# A nanobody against Psb28, one side chain at a time

The surface we are looking at belongs to Psb28, a photosystem II reaction center protein from Gloeobacterales. The nanobody covered a helix bearing both aromatic and charged side chains, along with a neighbouring strand and an acidic loop. Every structure and every verdict on binding here came from prediction, and none from an experiment.

The target sequence: MAVAQFLEGINEEITDIRVMASKYDTSRKTALIYIAAPKADLNQVMSFRMRDEEGEITVRDIRSKHLNGKFIGLEISHEMGSDAAWNRFYRFMERMGYA

The starting nanobody, our first lead: EVQLLESGGGEVQPGGSLRLSCAASGFTSSSYVMSWYRQAPGKQREWVSVIESDGTTNYAESVKGRFTISRDNAKNTLYLQMSSLRAEDTAVYYCVRVDYGPGGNKYDAEKYWGQGTLVTVKP

Co-folded model of the target and the binder:
Amino acid sequence: MAVAQFLEGINEEITDIRVMASKYDTSRKTALIYIAAPKADLNQVMSFRMRDEEGEITVRDIRSKHLNGKFIGLEISHEMGSDAAWNRFYRFMERMGYA
Amino acid sequence: EVQLLESGGGEVQPGGSLRLSCAASGFTSSSYVMSWYRQAPGKQREWVSVIESDGTTNYAESVKGRFTISRDNAKNTLYLQMSSLRAEDTAVYYCVRVDYGPGGNKYDAEKYWGQGTLVTVKP
Repeated sequence: MAVAQFLEGINEEITDIRVMASKYDTSRKTALIYIAAPKADLNQVMSFRMRDEEGEITVRDIRSKHLNGKFIGLEISHEMGSDAAWNRFYRFMERMGYA
Repeated sequence: EVQLLESGGGEVQPGGSLRLSCAASGFTSSSYVMSWYRQAPGKQREWVSVIESDGTTNYAESVKGRFTISRDNAKNTLYLQMSSLRAEDTAVYYCVRVDYGPGGNKYDAEKYWGQGTLVTVKP
């Protein structure tokens, strides 16, 4: 069982995931995780936790997104500096049903 | 041709130990992600452990502290040392090579499965 949470006990629904690899170092990847309708109180968001049977990945790079001045969601930037980190994140995506 | 051949399964008493082996051929196993999966009768296949090409390991919570994944690069062989075995560890155990794809938007991990080896922990 895999879950994604901003706050303990509040499961978030990921809207979209984009993965960008560095052209200069193919072992480096960044996942941009978009959540259009956060369930957590935005004033209390400090980190994003991805949990499954392997443990937990915590990411603190969280940004609000706006379109024409309107809040449209949160974007989490998950940087992965190794193939092992990428493979670990891939397994999380698989367990969530995205891969 | 990629081939994976598991061995070392058998019957064991609760609290006992077994070491599973997986002989790999057709590729250099240390260059790939290698995993153990298991499937108990009537249940879905579940992940047990992984060893990354850089040697990083991880384990399912249900087996942490009891199972150890390792490999012998000279023999091109993957191992699973199982200790403190319980009835719920009874399953067919599979050696798996996993080829991860470049992006997260596609279902593109390729898995190469062995035939499996049966571990039975007697009640």

Residues are numbered sequentially along each chain, without an antibody numbering scheme.

## Lys111Glu

The first candidate carried Lys111Glu in the binder's CDR3, and it came out far behind the start in the prediction. The lysine had formed a salt bridge with target Glu94. With glutamate, the binder had no reliable placement, plausibly because attraction had become repulsion.

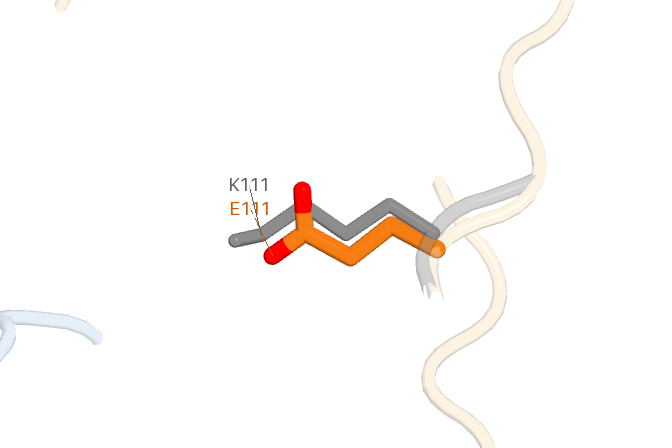
Lys111Glu, with the old binder laid onto the new pose, the old side chain gray and the new orange; target residues, blue in other close-ups, were too distant to draw. Dashes in these pictures mark polar contacts in a single prediction; the text counts only contacts that most of the models share.

## Glu52Asp

Glu52Asp, in CDR2, was predicted to diminish binding. Glutamate had rested against target Ala84 and Asn87, hydrogen-bonded to Asn87 and paired with Arg91. Aspartate kept the charge but was a carbon shorter, and that lost reach may explain why the pose became uncertain.

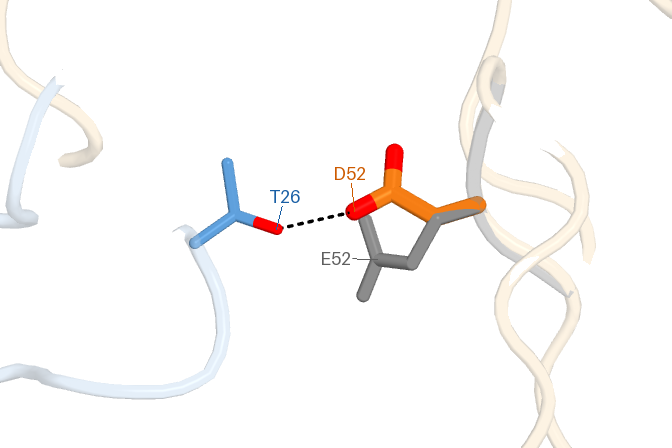
Glu52Asp, with the old binder laid onto the new pose and target Thr26 drawn.

## Asp108Ser

With Asp108Ser in CDR3, the modelled interaction got stronger, and this candidate became the current lead. The aspartate's backbone had hydrogen-bonded to target Tyr90, whereas serine only grazed that residue. Elsewhere, binder framework residue Trp47 gained contact with target Arg95. Shedding a charge that had no salt-bridge partner may have helped, but the local contacts did not explain the gain.

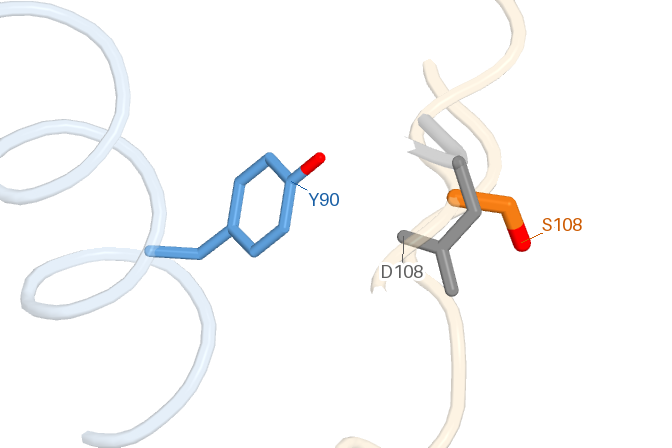
Asp108Ser beside target Tyr90.

## Tyr107Phe

Next came Tyr107Phe in CDR3, which was far inferior to the current lead by the score. Tyrosine had lain against target Val19, Trp86, Tyr90, Met93 and Ala99. Removing just its hydroxyl left no trustworthy pose, a result those largely hydrophobic contacts did not account for.

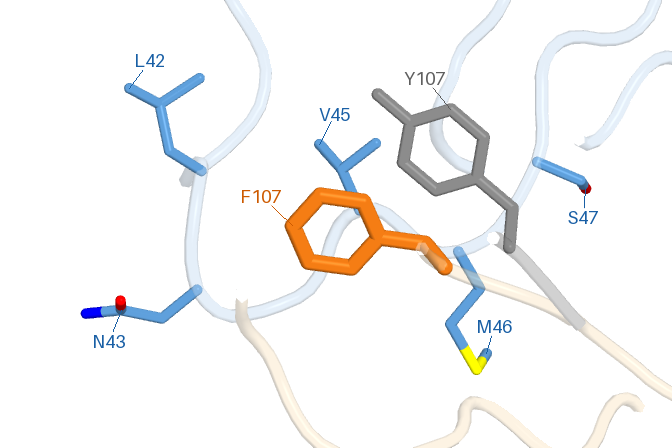
Tyr107Phe, with the old binder overlaid on the new pose near target Leu42, Asn43, Val45, Met46 and Ser47.

## Tyr100Ile

Tyr100Ile, also in CDR3, was predicted to diminish binding sharply. This tyrosine had packed along Asn87, Tyr90 and Arg91 of the target helix and hydrogen-bonded to Arg91. Isoleucine gave no settled complex, perhaps because a short, branched side chain could not cover what the ring had.

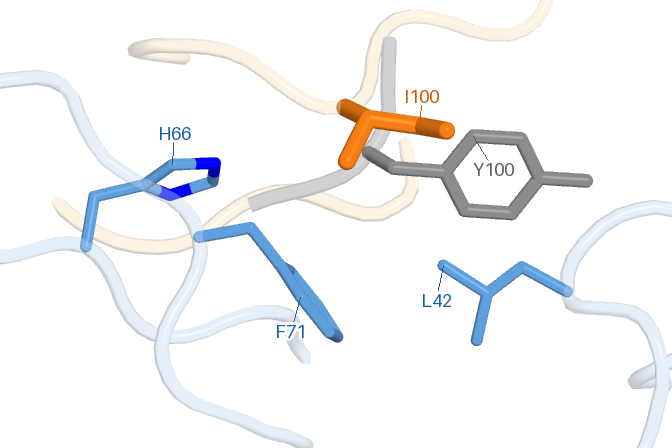
Tyr100Ile, with the old binder overlaid on the new pose near target Leu42, His66 and Phe71.

## Tyr100Glu

At the same position, Tyr100Glu also fell far behind in the prediction. We might have expected glutamate to pair with target Arg91, but no dependable pose emerged. Charge was apparently no substitute for the ring's broad packing surface.

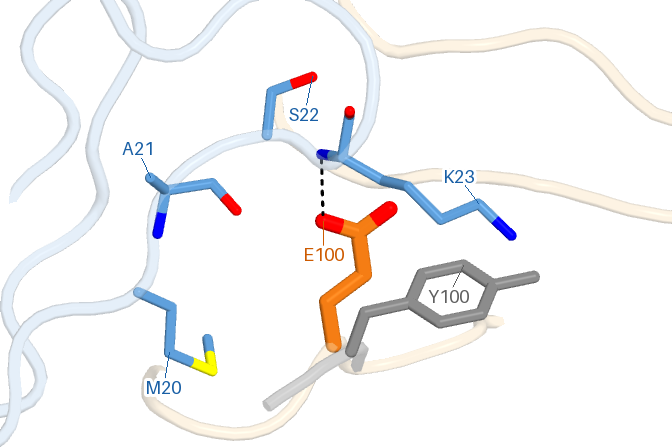
Tyr100Glu, with the old binder overlaid on the new pose near target Met20, Ala21, Ser22 and Lys23.

## Glu52Asp with Ser108 in place

Glu52Asp returned on the current lead, and the modelled interaction again got weaker. This time there was a pose to inspect. Aspartate still touched target Ala84 and hydrogen-bonded to Asn87, but the salt bridge to Arg91 was gone, as was binder Tyr100's hydrogen bond to that arginine. Glutamate's extra carbon seemed necessary to reach both partners.

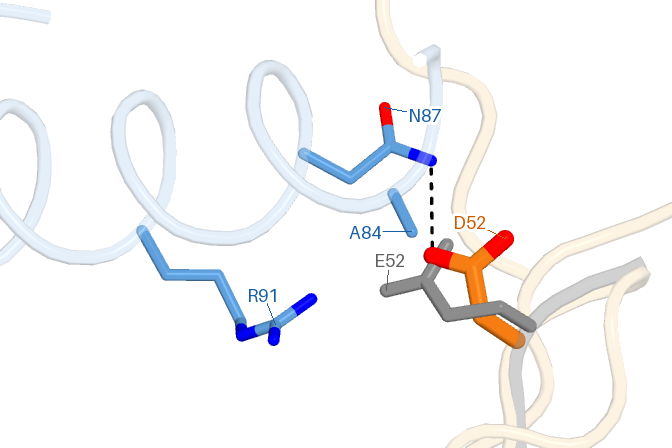
Glu52Asp with target Ala84, Asn87 and Arg91.

## Glu52Phe and Gly104Met

This candidate combined Glu52Phe in CDR2 with Gly104Met in CDR3, and by the score it was greatly inferior. The binder could not be placed with confidence. Phenylalanine could not replace glutamate's bonds to target Asn87 and Arg91, while methionine added bulk where a flexible glycine had brushed target Val19. Either edit could have been responsible.

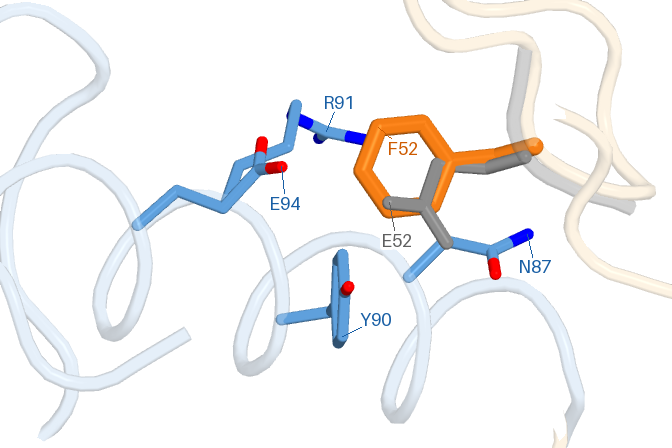
Glu52Phe, with the old binder overlaid on the new pose near target Asn87, Tyr90, Arg91 and Glu94.

## Val50Asp and Pro102Trp

Together, Val50Asp in CDR2 and Pro102Trp in CDR3 made the modelled interaction much weaker. Valine had leaned on target Arg91, and proline had just reached target Lys29. Afterwards no convincing pose remained. Burying an acid or crowding in a large ring may have been costly, but the two effects could not be separated.

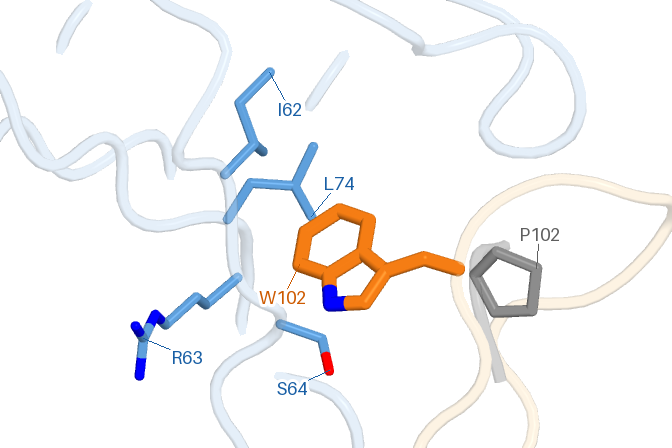
Pro102Trp, with the old binder overlaid on the new pose near target Ile62, Arg63, Ser64 and Leu74.

## Pro102Leu

Pro102Leu was predicted to boost binding, and it joined Ser108 in the current lead. Where proline had hardly met target Lys29, leucine settled against both Lys29 and Val19. These strand residues offered nonpolar surface, counting lysine's long carbon stem, and leucine probably had the reach to cover it.

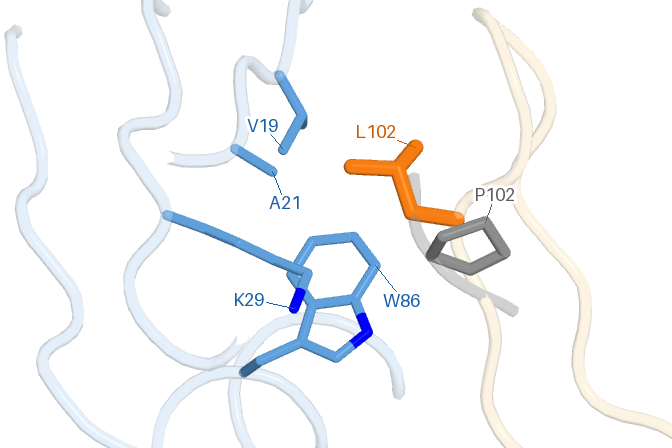
Pro102Leu with target Val19, Ala21, Lys29 and Trp86.

## Tyr107Phe with Leu102 in place

Tried on this background, Tyr107Phe came out about level with the current lead and was not kept. Tyrosine's hydrogen bond to the backbone of target Ile17 gave way to added packing against Ile17, Phe89 and Ala99. Binder Tyr100 and Leu102 gained contacts with target Trp86, while hydrogen bonds to target Glu53 and Arg91 were lost, so the changes may have cancelled. Notice that the same edit had been very costly before Leu102 arrived.

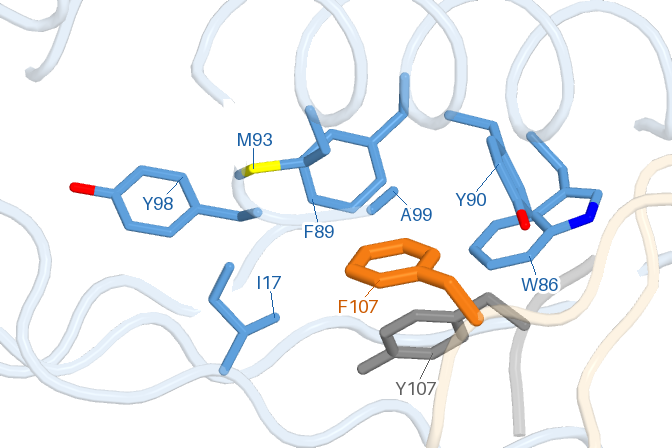
Tyr107Phe among target Ile17, Trp86, Phe89, Tyr90, Met93, Tyr98 and Ala99.

## Asn58Val and Leu102Met

Asn58Val in CDR2 and Leu102Met in CDR3 left predicted binding essentially unchanged, so the current lead stood. Valine traded asparagine's hydrogen bonds to target Glu54 for simple packing, and methionine covered target Val19 and Lys29 as leucine had. Binder Tyr100 stopped packing against target Arg91. As a pair, at least, the edits appeared tolerable.

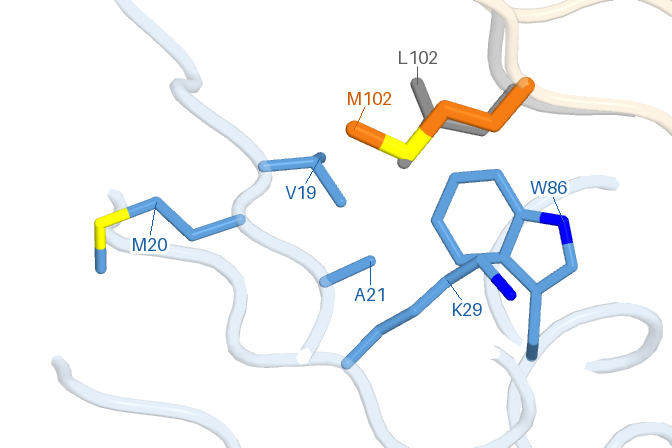
Leu102Met with target Val19, Met20, Ala21, Lys29 and Trp86.

## Gly103Arg and Tyr107Phe

Two CDR3 edits, Gly103Arg and Tyr107Phe, came out ahead in the prediction, and both were carried forward. Phenylalanine gave up the hydrogen bond to target Ile17 and nestled among Ile17, Val19, Trp86, Phe89, Tyr90, Met93, Tyr98 and Ala99. The surrounding contacts shifted much as they had with Tyr107Phe alone. Since that single edit had been neutral on the same lead, Arg103 probably contributed. Yet neither glycine nor arginine held a lasting contact with the target, so the mechanism stayed unclear.

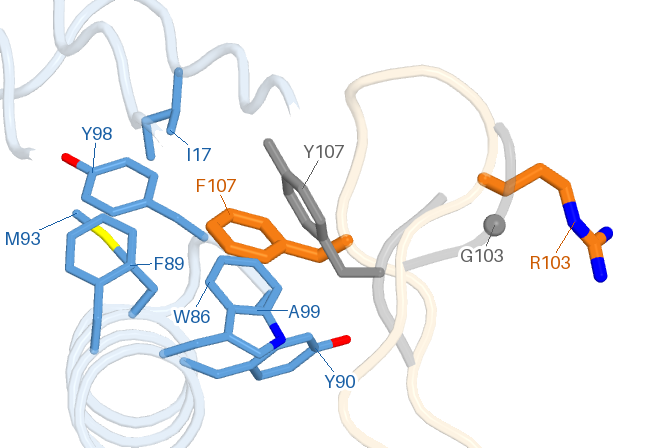
Tyr107Phe and Gly103Arg, with target Ile17, Trp86, Phe89, Tyr90, Met93, Tyr98 and Ala99.

## Val33Gln and Tyr100Leu

Val33Gln in CDR1, paired with Tyr100Leu in CDR3, was inferior to the current lead by the score. Valine had only skimmed target Asn87 and Arg91, whereas glutamine packed against the first and hydrogen-bonded to the second. Leucine kept tyrosine's contacts with target Trp86, Asn87 and Tyr90 but lost Arg91. A cost for removing the ring would fit the other edits at position 100, though this pair did not isolate it.

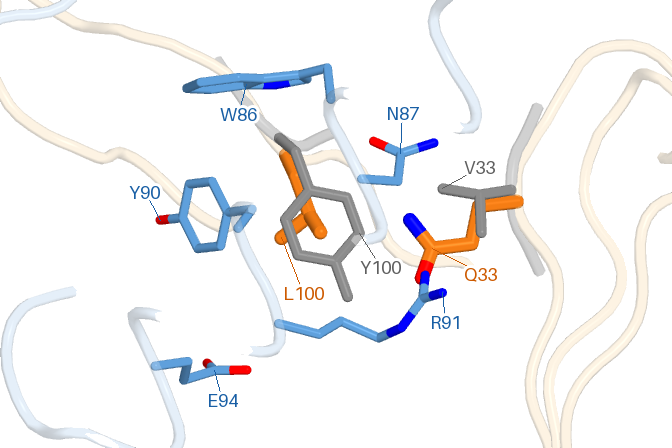
Tyr100Leu and Val33Gln with target Trp86, Asn87, Tyr90, Arg91 and Glu94.

## Glu52Pro and Asn58Ile

With Glu52Pro and Asn58Ile, both in CDR2, the modelled interaction became far weaker, and no firm pose was found. The edits removed the side chains that had bonded to target Asn87, Arg91 and Glu54. Proline may also have distorted the loop, but neither edit could be blamed alone.

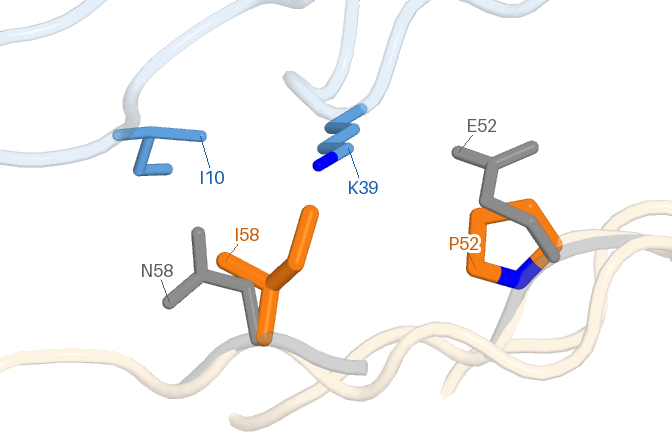
Glu52Pro and Asn58Ile, with the old binder overlaid on the new pose near target Ile10 and Lys39.

## Phe107Gln

Phe107Gln in CDR3 was predicted to diminish binding. Of the ring's many target neighbours, glutamine retained only Trp86 and Tyr90. Hydrogen bonds to target Glu53 and Arg91 returned elsewhere, but binder Tyr100 and Leu102 lost their contacts with Trp86. A polar amide seemed a poor filling for this hydrophobic pocket.

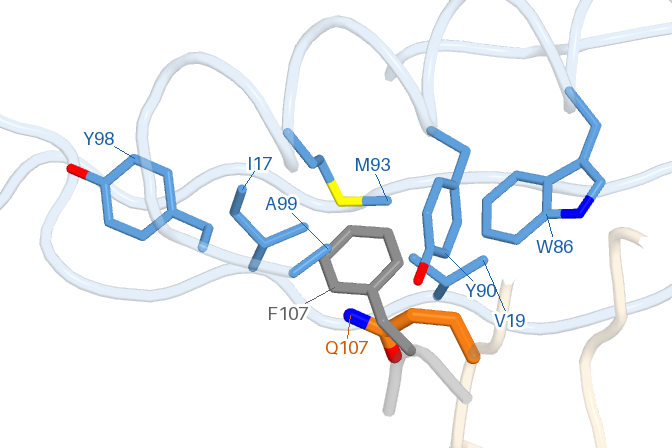
Phe107Gln among target Ile17, Val19, Trp86, Tyr90, Met93, Tyr98 and Ala99.

## Pro102Leu, Gly103Arg, Tyr107Phe and Asp108Ser together

The best design overall carried these four CDR3 edits, and it came out far ahead of the start in the prediction, with a confidently modelled interface.

Its sequence: EVQLLESGGGEVQPGGSLRLSCAASGFTSSSYVMSWYRQAPGKQREWVSVIESDGTTNYAESVKGRFTISRDNAKNTLYLQMSSLRAEDTAVYYCVRVDYGLRGNKFSAEKYWGQGTLVTVKP

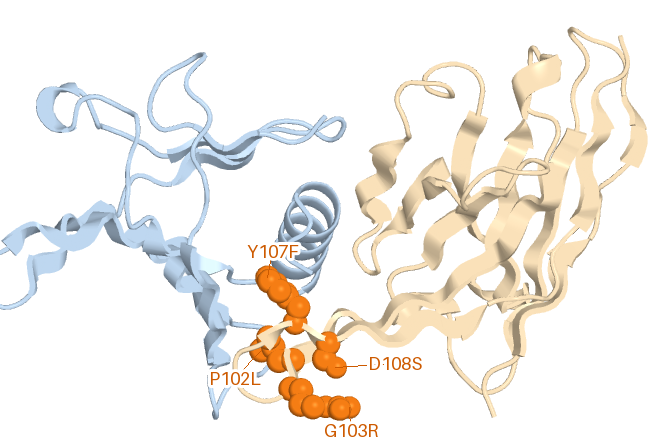
The whole final complex, with the target pale blue, the binder pale orange, and the side chains from Pro102Leu, Gly103Arg, Tyr107Phe and Asp108Ser as orange spheres.

So what did this target want from a binder? Along its helix, the predictions favored Glu52, long enough to reach target Asn87 and Arg91, the ring of Tyr100 across target Asn87, Tyr90 and Arg91, and a positive Lys111 opposite target Glu94. Between helix and strand, they favored an aromatic ring at binder position 107 and a flexible hydrophobic side chain such as leucine at 102. Serine was preferred to aspartate at 108, and Arg103 appeared helpful alongside Phe107. Binder Trp47 and Asn58 covered the acidic loop, with some apparent latitude at 58.

The predictions argued against reversing the charge at 111, shortening the acid at 52, removing the ring at 100 or putting a polar amide at 107. They also warned against judging an edit apart from its neighbours, since phenylalanine at 107 was tolerated only once leucine occupied 102.